# Reshaping a nanobody against the antitoxin PezA

The target was the antitoxin PezA from Providencia, possibly a single domain of it, and the binder was a 119-residue nanobody.

Target sequence: MKDSIFTCLTVLENKKNITHIVAKNIGKKIKLLRSEYQLSGSDLARIIGISQQQLSRYENGLSDISTSKIMLISVYFKVDVCYFFKKD

Starting nanobody: QVQLVESGGGLVQAGGSLRLSCAASGILRGIALMGWYRQAPGKERELVAGIHRRIDETYYADSVKGRFTISRDNAKNTVYLQMNSLKPEDTAVYYCAAEPLGSLGSTYWGQGTQVTVSS

Folding the sequences together gives this model.
């Protein structure tokens, strides 16, 4: 083992750890893009149709973001949606 | 208001190389993507390669993968297209393009530079 798609073993990880890692990675990349263009949290929240509080939760990995919202963000910033799932 | 100036086009024999440059000026703050399109006579304009201005993301048409490399120099606001192993099928006018965030505006285009690959 190996390869990135099978990096998680049941003995070493549980479902909660996997979802937490994914949510944190997506949130970090959303915040990076927003910051690179000097957009406020309220600016981006308005663009994708959510509250600033909900965006903050997404950016900090505290809630799972829907696929439709990821797609809106990817279209707005002109990045491939796969960007949000790539490991840094 | 963004201005794009291409350079580096010309005539080259098959198997050869060229390097295109695109210098951008004006208000670039809201630009998300820069890249290259090409249009051969009688064909639609097609994406060749793109690079994001702020993150390490590049995009290539299948027909050029492994032969062309896009890169940027943010200090010079310039994007480069290194074209290796050129084929007659690569003959086209190559256009630099800059795409803004979301729907902030229309794509900006350069004037184009001719690339001709002879056999």
């Amino acid at each position: 083992m190996k390869d990135s798609i099978f990096t998680c073993l049941t003995v070493l990880e549980n479902k909660k750890n996997i979802t937490h890692i994914v949510a944190k990675n997506i949130g970090k990349k959303i915040k990076l893009l927003r910051s690179e263009y000097q957009l406020s949290g309220s600016d981006l929240a308005r663009i994708i149709g959510i509250s600033q509080q909900q965006l903050s939760r997404y950016e900090n990995g505290l809630s799972d973001i829907s696929t439709s919202k990821i797609m809106l963000i990817s279209v707005y910033f002109k990045v491939d949606v796969c960007y949000f799932f790539k490991k840094d | 208001q963004v201005q794009l100036v291409e350079s580096g086009g010309g005539l080259v024999q098959a198997g050869g190389s060229l390097r295109l440059s695109c210098a951008a000026s004006g208000i670039l703050r809201g630009i998300a993507l820069m890249g290259w399109y090409r249009q051969a006579p009688g064909k639609e304009r097609e994406l060749v390669a793109g690079i994001h201005r702020r993150i390490d993301e590049t995009y290539y048409a299948d027909s050029v993968k492994g032969r062309f490399t896009i890169s940027r120099d943010n200090a010079k606001n310039t994007v480069y297209l290194q074209m290796n192993s050129l084929k007659p099928e690569d003959t086209a006018v190559y256009y630099c393009a800059a795409e803004p965030l979301g729907s902030l505006g229309s794509t900006y285009w350069g004037q184009g530079t001719q690339v001709t690959v002879s056999s």

The site combined the target's helical residues Leu33, Glu36, Tyr37, Tyr76, Phe77 and Tyr83 with its loop residues Leu39, Lys78, Val79 and Asp80. Numbering is sequential along each chain, rather than by an antibody scheme.

All structures and binding effects here were computed, not measured, and could be mistaken. Each round put swaps into the baseline, the best design up to that point.

## Round 1: histidine 52 to tryptophan, isoleucine 55 to tyrosine, glycine 102 to tryptophan

For these swaps, the predicted consequence was much worse binding. In CDR2, His52 had lain against the target's Tyr37 and Val79 and hydrogen-bonded to its Phe77 backbone, while Ile55 met its Leu33, Val79 and Tyr83. In CDR3, Gly102 had made backbone hydrogen bonds to the target's Tyr76 and Lys78. The variant found no reliable pose, perhaps because so many large rings crowded the interface.

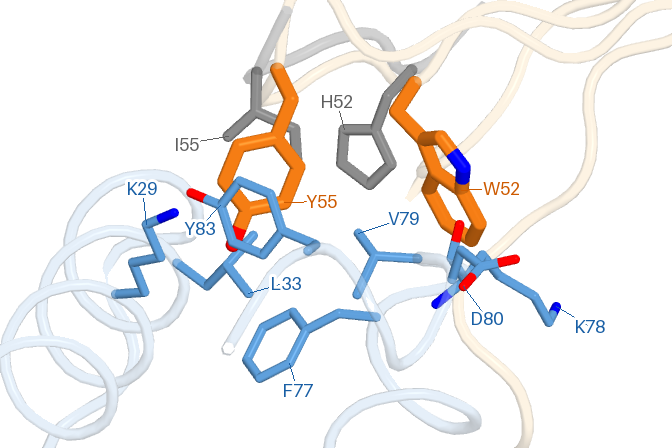
Tyr55 and Trp52 laid onto the earlier pose near the target's Leu33, Phe77, Val79 and Tyr83, with old side chains gray, new ones orange and target residues blue. Each close-up shows one of several predicted models, with close polar atoms joined by dashes; some don't hold up in repeat predictions, and the text doesn't count them.

## Round 2: arginine 29 to tyrosine, tyrosine 59 to proline

This pair appeared to impair predicted binding. In CDR1, Arg29 had only grazed the target's Tyr37, whereas Tyr29 hydrogen-bonded to its backbone. In CDR2, however, Tyr59 had rested on the target's Asp80 and bonded to its backbone, and proline, with no hydrogen-bond donor, made no lasting contact. That loss may have outweighed the gain.

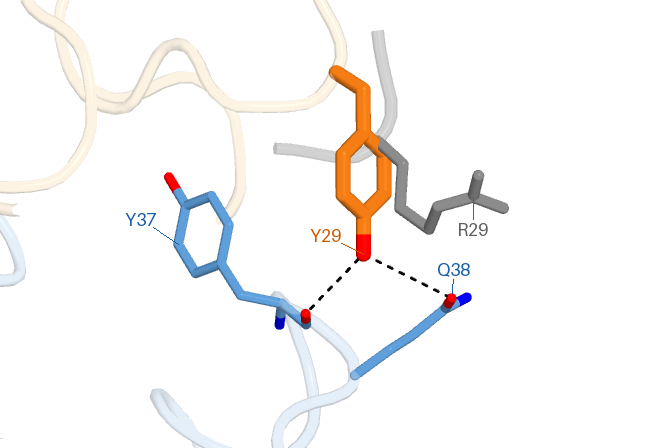
Arginine 29 to tyrosine, beside the target's Tyr37 and Gln38.

## Round 3: isoleucine 31 to leucine, glutamate 57 to glutamine

Introducing Leu31 in CDR1 and Gln57 in CDR2 was predicted to raise binding, and both entered the baseline. Leu31 kept the backbone hydrogen bond to the target's Tyr37. Glu57 had touched the target's Tyr83 and formed a salt bridge with its Lys86; Gln57 instead bonded to the backbone of Lys78 and Asp80 and lay against Val79 and Asp80. An amide can donate hydrogen bonds as well as accept them, which plausibly suited this loop, though neither swap was tested alone.

Elsewhere, the binder's Glu99 gained a salt bridge to the target's Lys78, while Ile55 let go of the target's Leu33, and Tyr59 of its Asp80.

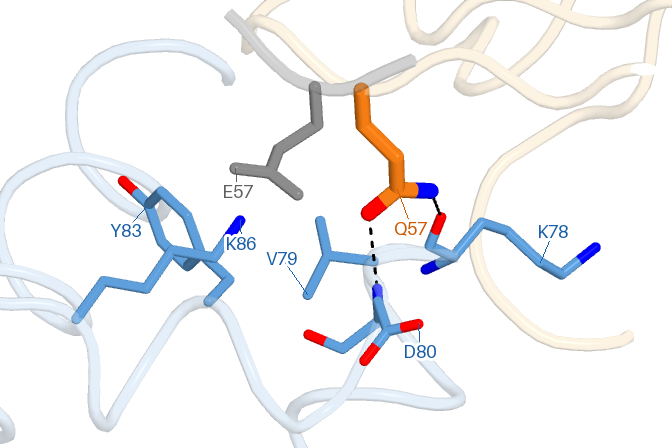
Glutamate 57 to glutamine, with the target's Lys78, Val79, Asp80, Tyr83 and Lys86.

## Round 4: leucine 101 to isoleucine

With this CDR3 swap, modelled binding improved, and Ile101 was carried forward. Both isomers nestled against the target's Tyr37, Tyr76 and Phe77. Isoleucine branches closer to the backbone and may have fitted that aromatic cluster better. The binder's Arg54 also gained a salt bridge to the target's Glu36.

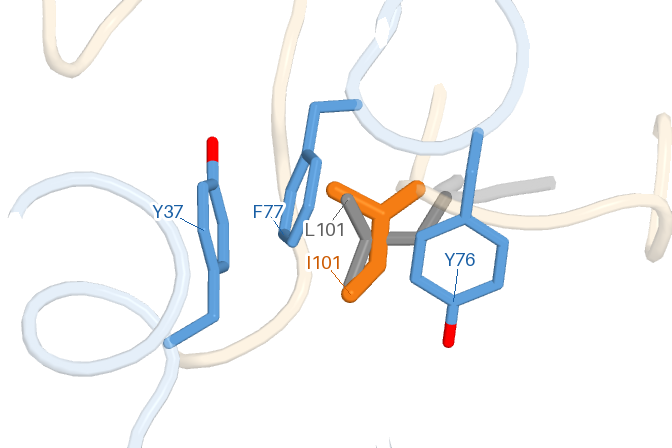
Leucine 101 to isoleucine, among the target's Tyr37, Tyr76 and Phe77.

## Round 5: isoleucine 55 to valine

Valine at this CDR2 position appeared to have little effect on predicted binding, so the baseline stood. It covered the target's Val79 and Tyr83 as isoleucine had, suggesting that the extra carbon was dispensable.

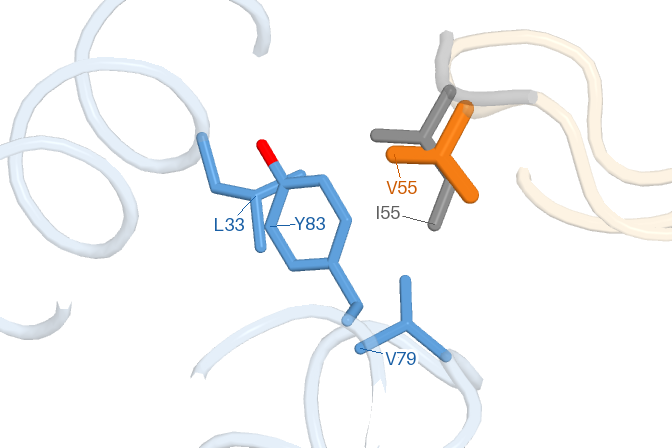
Isoleucine 55 to valine, near the target's Leu33, Val79 and Tyr83.

## Round 6: histidine 52 to glycine, glutamate 99 to serine, glycine 102 to serine

Introducing these swaps in CDR2 and CDR3 lowered predicted binding sharply, leaving no dependable pose. Gly52 lacked the ring that had engaged the target's Tyr37, Phe77 and Val79, and Ser99 lacked the charge that had paired with its Lys78. Ser102 added a side chain where the backbone had bonded to the target's Tyr76. Any of these could have contributed.

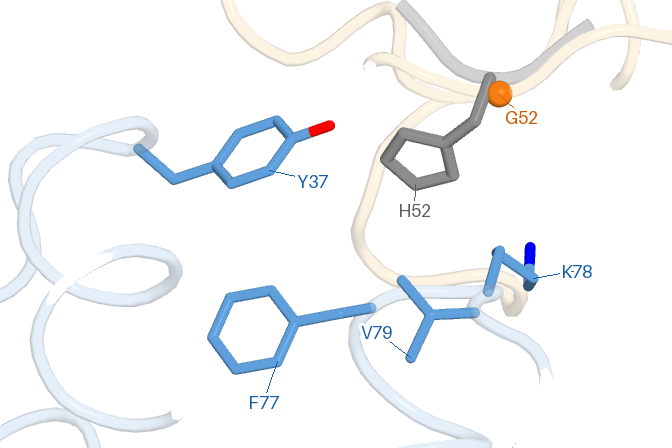
Histidine 52 to glycine, laid onto the earlier pose by the target's Tyr37, Phe77, Lys78 and Val79.

## Round 7: arginine 29 to glycine, alanine 32 to threonine, proline 100 to glutamate

Here the computed consequence was far weaker binding. In CDR1, Arg29 had by now settled against the target's Gln38, whereas glycine only brushed its Tyr37. Ala32 had touched the target's Lys78, but the larger threonine met Tyr37 and Phe77 instead. In CDR3, Glu100 preserved proline's backbone bond to that lysine. The altered CDR1 packing was a plausible cause, though not an isolated one.

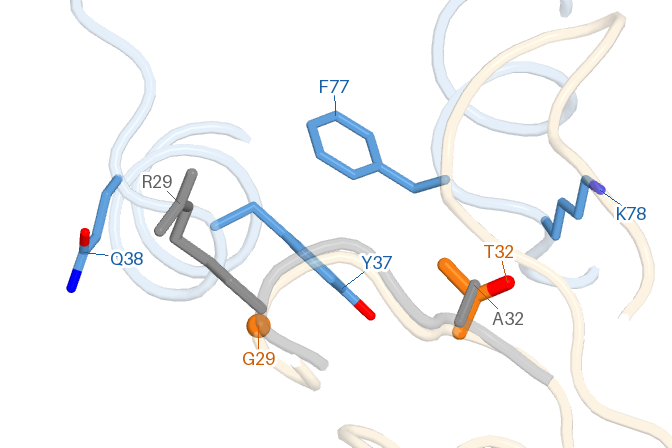
Alanine 32 to threonine and arginine 29 to glycine, with the target's Tyr37, Gln38, Phe77 and Lys78.

## Round 8: isoleucine 55 to leucine, isoleucine 101 to tyrosine

Leu55 in CDR2 with Tyr101 in CDR3 appeared to impair modelled binding severely, and no convincing complex formed. Tyrosine may have been too long for isoleucine's place among the target's Tyr37, Tyr76 and Phe77. Leucine also changed the branching over the target's Val79 and Tyr83.

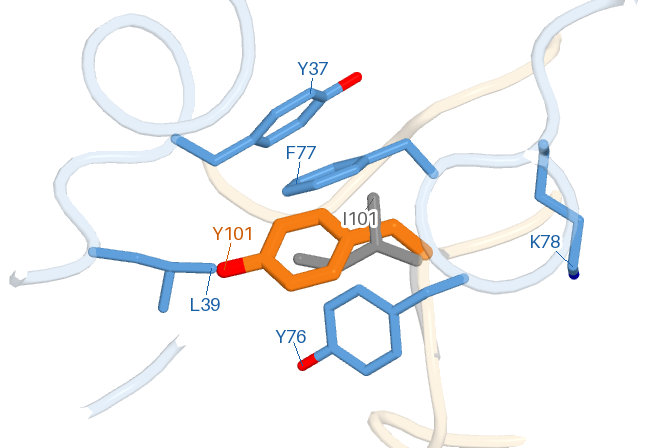
Isoleucine 101 to tyrosine, near the target's Tyr37, Leu39, Tyr76 and Phe77.

## Round 9: alanine 32 to valine, isoleucine 55 to leucine, aspartate 56 to lysine

Introducing this trio in CDR1 and CDR2 was predicted to lower binding greatly, and the pose became uncertain. Val32 added bulk where alanine had met the target's Lys78, and Lys56 put a positive charge where aspartate had skimmed its Lys86. Leu55 again replaced the isoleucine on the target's Val79 and Tyr83. Crowding and repulsion were both conceivable.

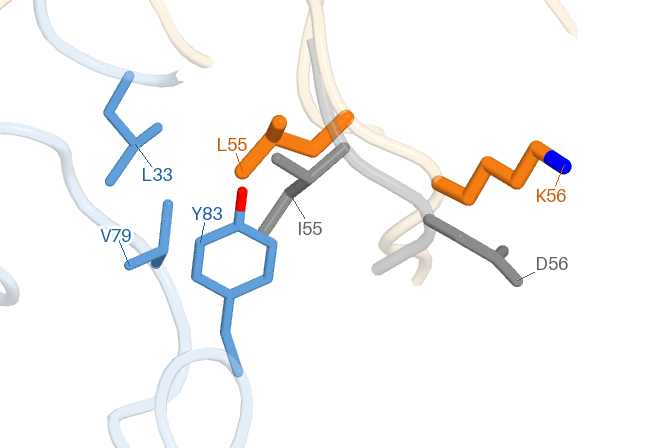
Isoleucine 55 to leucine and aspartate 56 to lysine, with the target's Leu33, Val79 and Tyr83.

## Round 10: glycine 30 to alanine, isoleucine 55 to aspartate, isoleucine 101 to threonine

With these swaps, one per CDR, predicted binding worsened drastically and no stable pose emerged. Gly30 had scarcely reached the target's Tyr37, so the likelier cost lay elsewhere. Asp55 brought charge to the target's nonpolar Val79 and Tyr83 surface, and Thr101 brought a hydroxyl to its aromatic cluster. Such groups are costly to bury without partners.

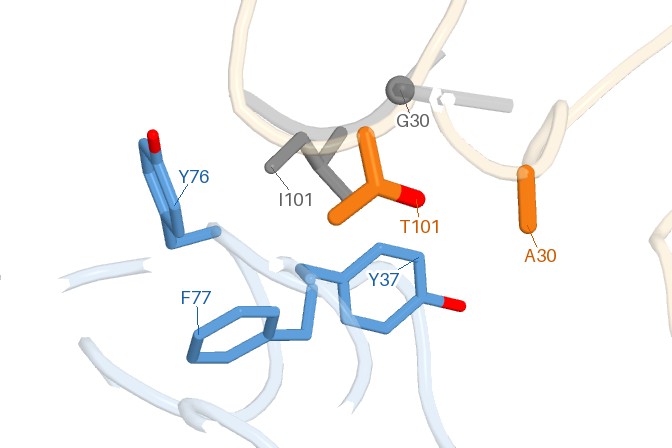
Isoleucine 101 to threonine and glycine 30 to alanine, beside the target's Tyr37, Tyr76 and Phe77.

## Round 11: isoleucine 55 to valine, aspartate 56 to serine

These CDR2 swaps appeared to leave computed binding about the same, and were not kept. Valine again covered the target's Val79 and Tyr83. Ser56 lost aspartate's marginal contact with the target's Lys86, which apparently mattered little.

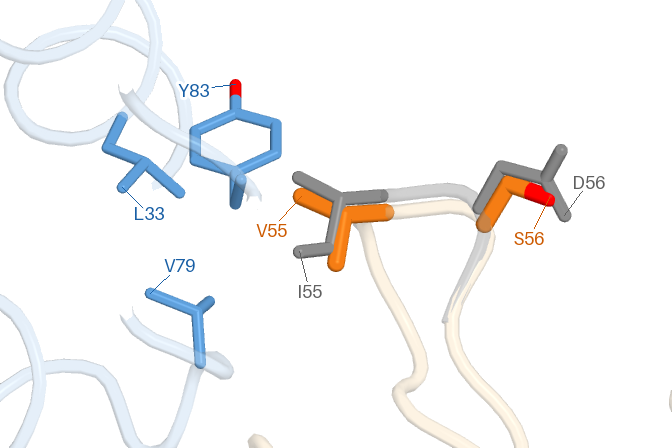
Isoleucine 55 to valine and aspartate 56 to serine, near the target's Leu33, Val79 and Tyr83.

## Round 12: glycine 30 to tyrosine, isoleucine 55 to phenylalanine, isoleucine 101 to tyrosine

Introducing an aromatic ring into each CDR cut predicted binding steeply, with no trustworthy pose. Tyr30 replaced a glycine on the fringe of the target's Tyr37, while Phe55 and Tyr101 replaced compact side chains on its two hydrophobic patches. As in round 8, excess bulk was a reasonable suspicion.

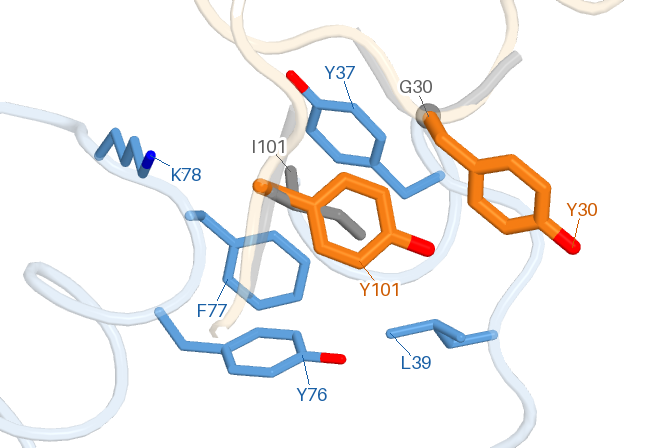
Isoleucine 101 to tyrosine and glycine 30 to tyrosine, with the target's Tyr37, Leu39, Tyr76 and Phe77.

## Round 13: glycine 30 to arginine, isoleucine 55 to valine, proline 100 to glutamate

For this combination across the CDRs, predicted binding improved, and all three swaps joined the baseline. Arg30 lightly touched the target's Tyr76 as well as Tyr37, and Val55 stayed on its Val79 and Tyr83. Glu100 lost proline's backbone bond to the target's Lys78, but that lysine gained packing from the binder's His52 and a backbone bond from its Ser103.

Valine alone had been neutral, so the gain probably involved Arg30 or Glu100, perhaps by resettling the loops around the lysine. It also made Glu100 a less likely cause of round 7's decline.

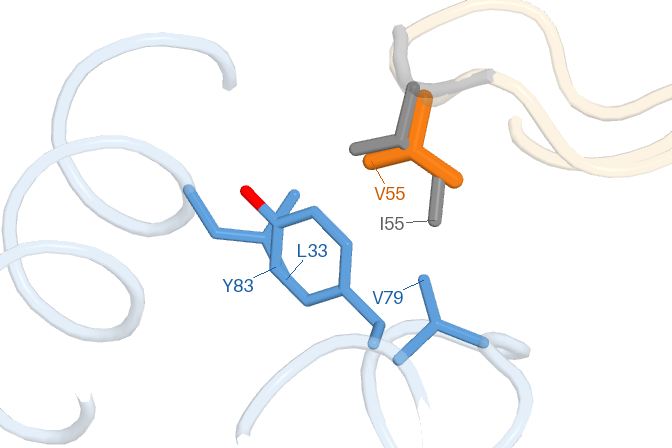
Isoleucine 55 to valine, alongside the target's Leu33, Val79 and Tyr83.

## Round 14: arginine 54 to lysine, glycine 102 to methionine

This pair appeared to weaken modelled binding. In CDR2, Lys54 retained arginine's salt bridge to the target's Glu36 and its packing on Tyr37. In CDR3, Met102 kept the backbone bond to the target's Tyr76 and also leaned on that residue, while Glu100 gained a backbone bond to its Lys78. These contacts did not explain the decline.

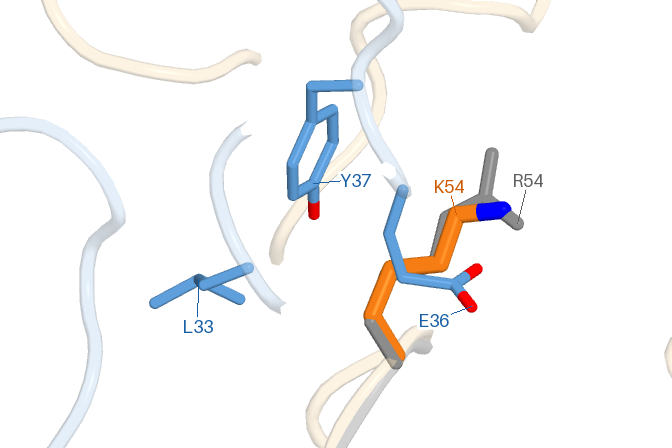
Arginine 54 to lysine, near the target's Leu33, Glu36 and Tyr37.

## Round 15: leucine 33 to glutamine, isoleucine 101 to phenylalanine

Introducing Gln33 in CDR1 and Phe101 in CDR3 was predicted to lower binding substantially. Phe101 still met the target's aromatic cluster. The binder's Leu33, however, had supported the target's Lys78, which glutamine hardly reached. That lysine lost its salt bridge to Glu99 and its bond to Ser103, though it gained one to the Gly102 backbone. Either swap might have disturbed its seating.

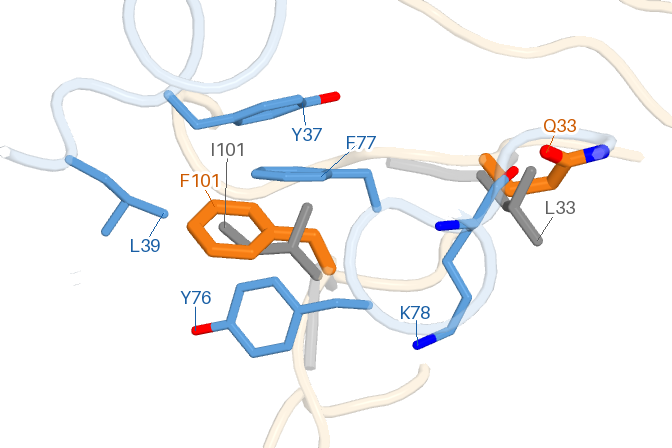
Isoleucine 101 to phenylalanine and leucine 33 to glutamine, with the target's Tyr37, Tyr76, Phe77 and Lys78.

## Round 16: arginine 29 to histidine

With this CDR1 swap, predicted binding held, and the baseline was retained. Arginine now only grazed the target's Tyr37, and histidine brushed its Tyr37 and Gln38, consistent with a peripheral position.

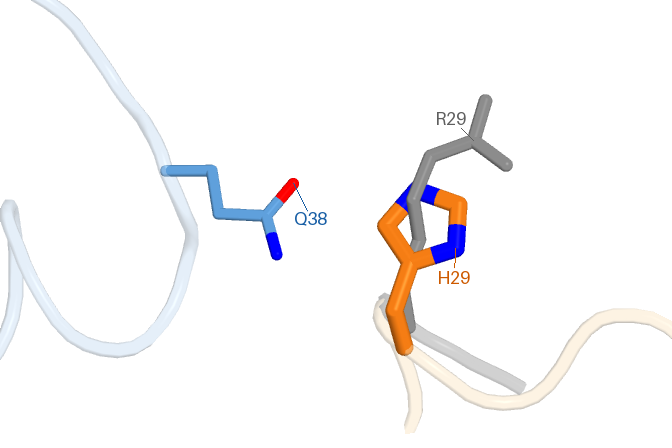
Arginine 29 to histidine, beside the target's Gln38.

## Round 17: threonine 107 to aspartate

Asp107 in CDR3 appeared to have essentially no effect on computed binding and was not adopted. Neither side chain made sustained contact with the target, so the new charge presumably stayed in solvent.

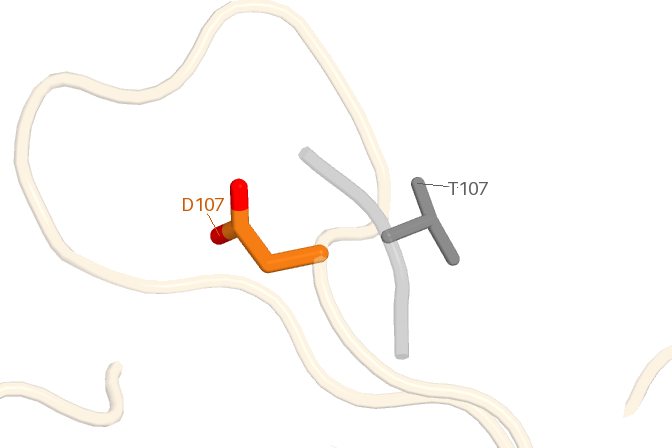
Threonine 107 to aspartate, with no target residue close enough to be drawn.

## Round 18: leucine 33 to asparagine, isoleucine 101 to leucine, glycine 102 to aspartate

Introducing these CDR1 and CDR3 swaps lowered predicted binding by a wide margin. Asn33 largely withdrew from the target's Lys78, as did His52 and Ser103. Leu101 stayed on the aromatic cluster but reversed round 4's favorable swap. Asp102 kept the backbone bond to the target's Tyr76 and added packing there. New backbone bonds from Asp102 and Glu100 to the target's Lys78, and packing of Arg54 on its Glu36, did not compensate. As in round 15, the lysine may have missed leucine's nonpolar support.

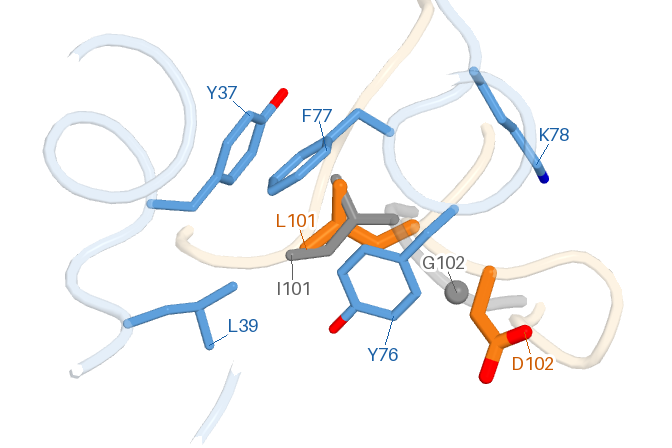
Isoleucine 101 to leucine and glycine 102 to aspartate, near the target's Tyr37, Tyr76, Phe77 and Lys78.

## The resulting design

The best design came from round 13 and carried Arg30, Leu31, Val55, Gln57, Glu100 and Ile101. It was predicted to bind far better than the start, with a confidently modelled interface.

Final nanobody: QVQLVESGGGLVQAGGSLRLSCAASGILRRLALMGWYRQAPGKERELVAGIHRRVDQTYYADSVKGRFTISRDNAKNTVYLQMNSLKPEDTAVYYCAAEEIGSLGSTYWGQGTQVTVSS

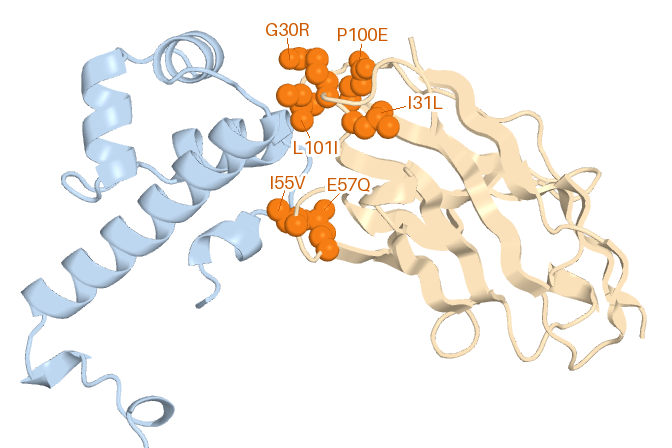
The final complex, with the target pale blue, the binder pale orange and side chains that differ from the start as orange spheres.

## What this target wants

The predictions favored compact, branched hydrophobic side chains on the binder: isoleucine at 101 against the target's Tyr37, Tyr76 and Phe77, and valine or isoleucine at 55 against its Val79 and Tyr83.

They also favored surrounding the target's Lys78, with Ala32, Leu33 and His52 supplying packing, Glu99 the countercharge and Ser103 a backbone bond. The target's exposed backbone suited hydrogen bonds from His52, Gln57 and the Gly102 main chain. Arg54 paired with the target's Glu36, and the Leu31 backbone held its Tyr37.

Binder positions 29, 56 and 107 tolerated histidine, serine and aspartate, respectively. The predictions disfavored designs with aromatic or polar residues at 55 or 101, leucine at 55, larger residues at 32, amides at 33, or replacements for His52 or Gly102. Those swaps always came with others, so each is a caution rather than an isolated effect.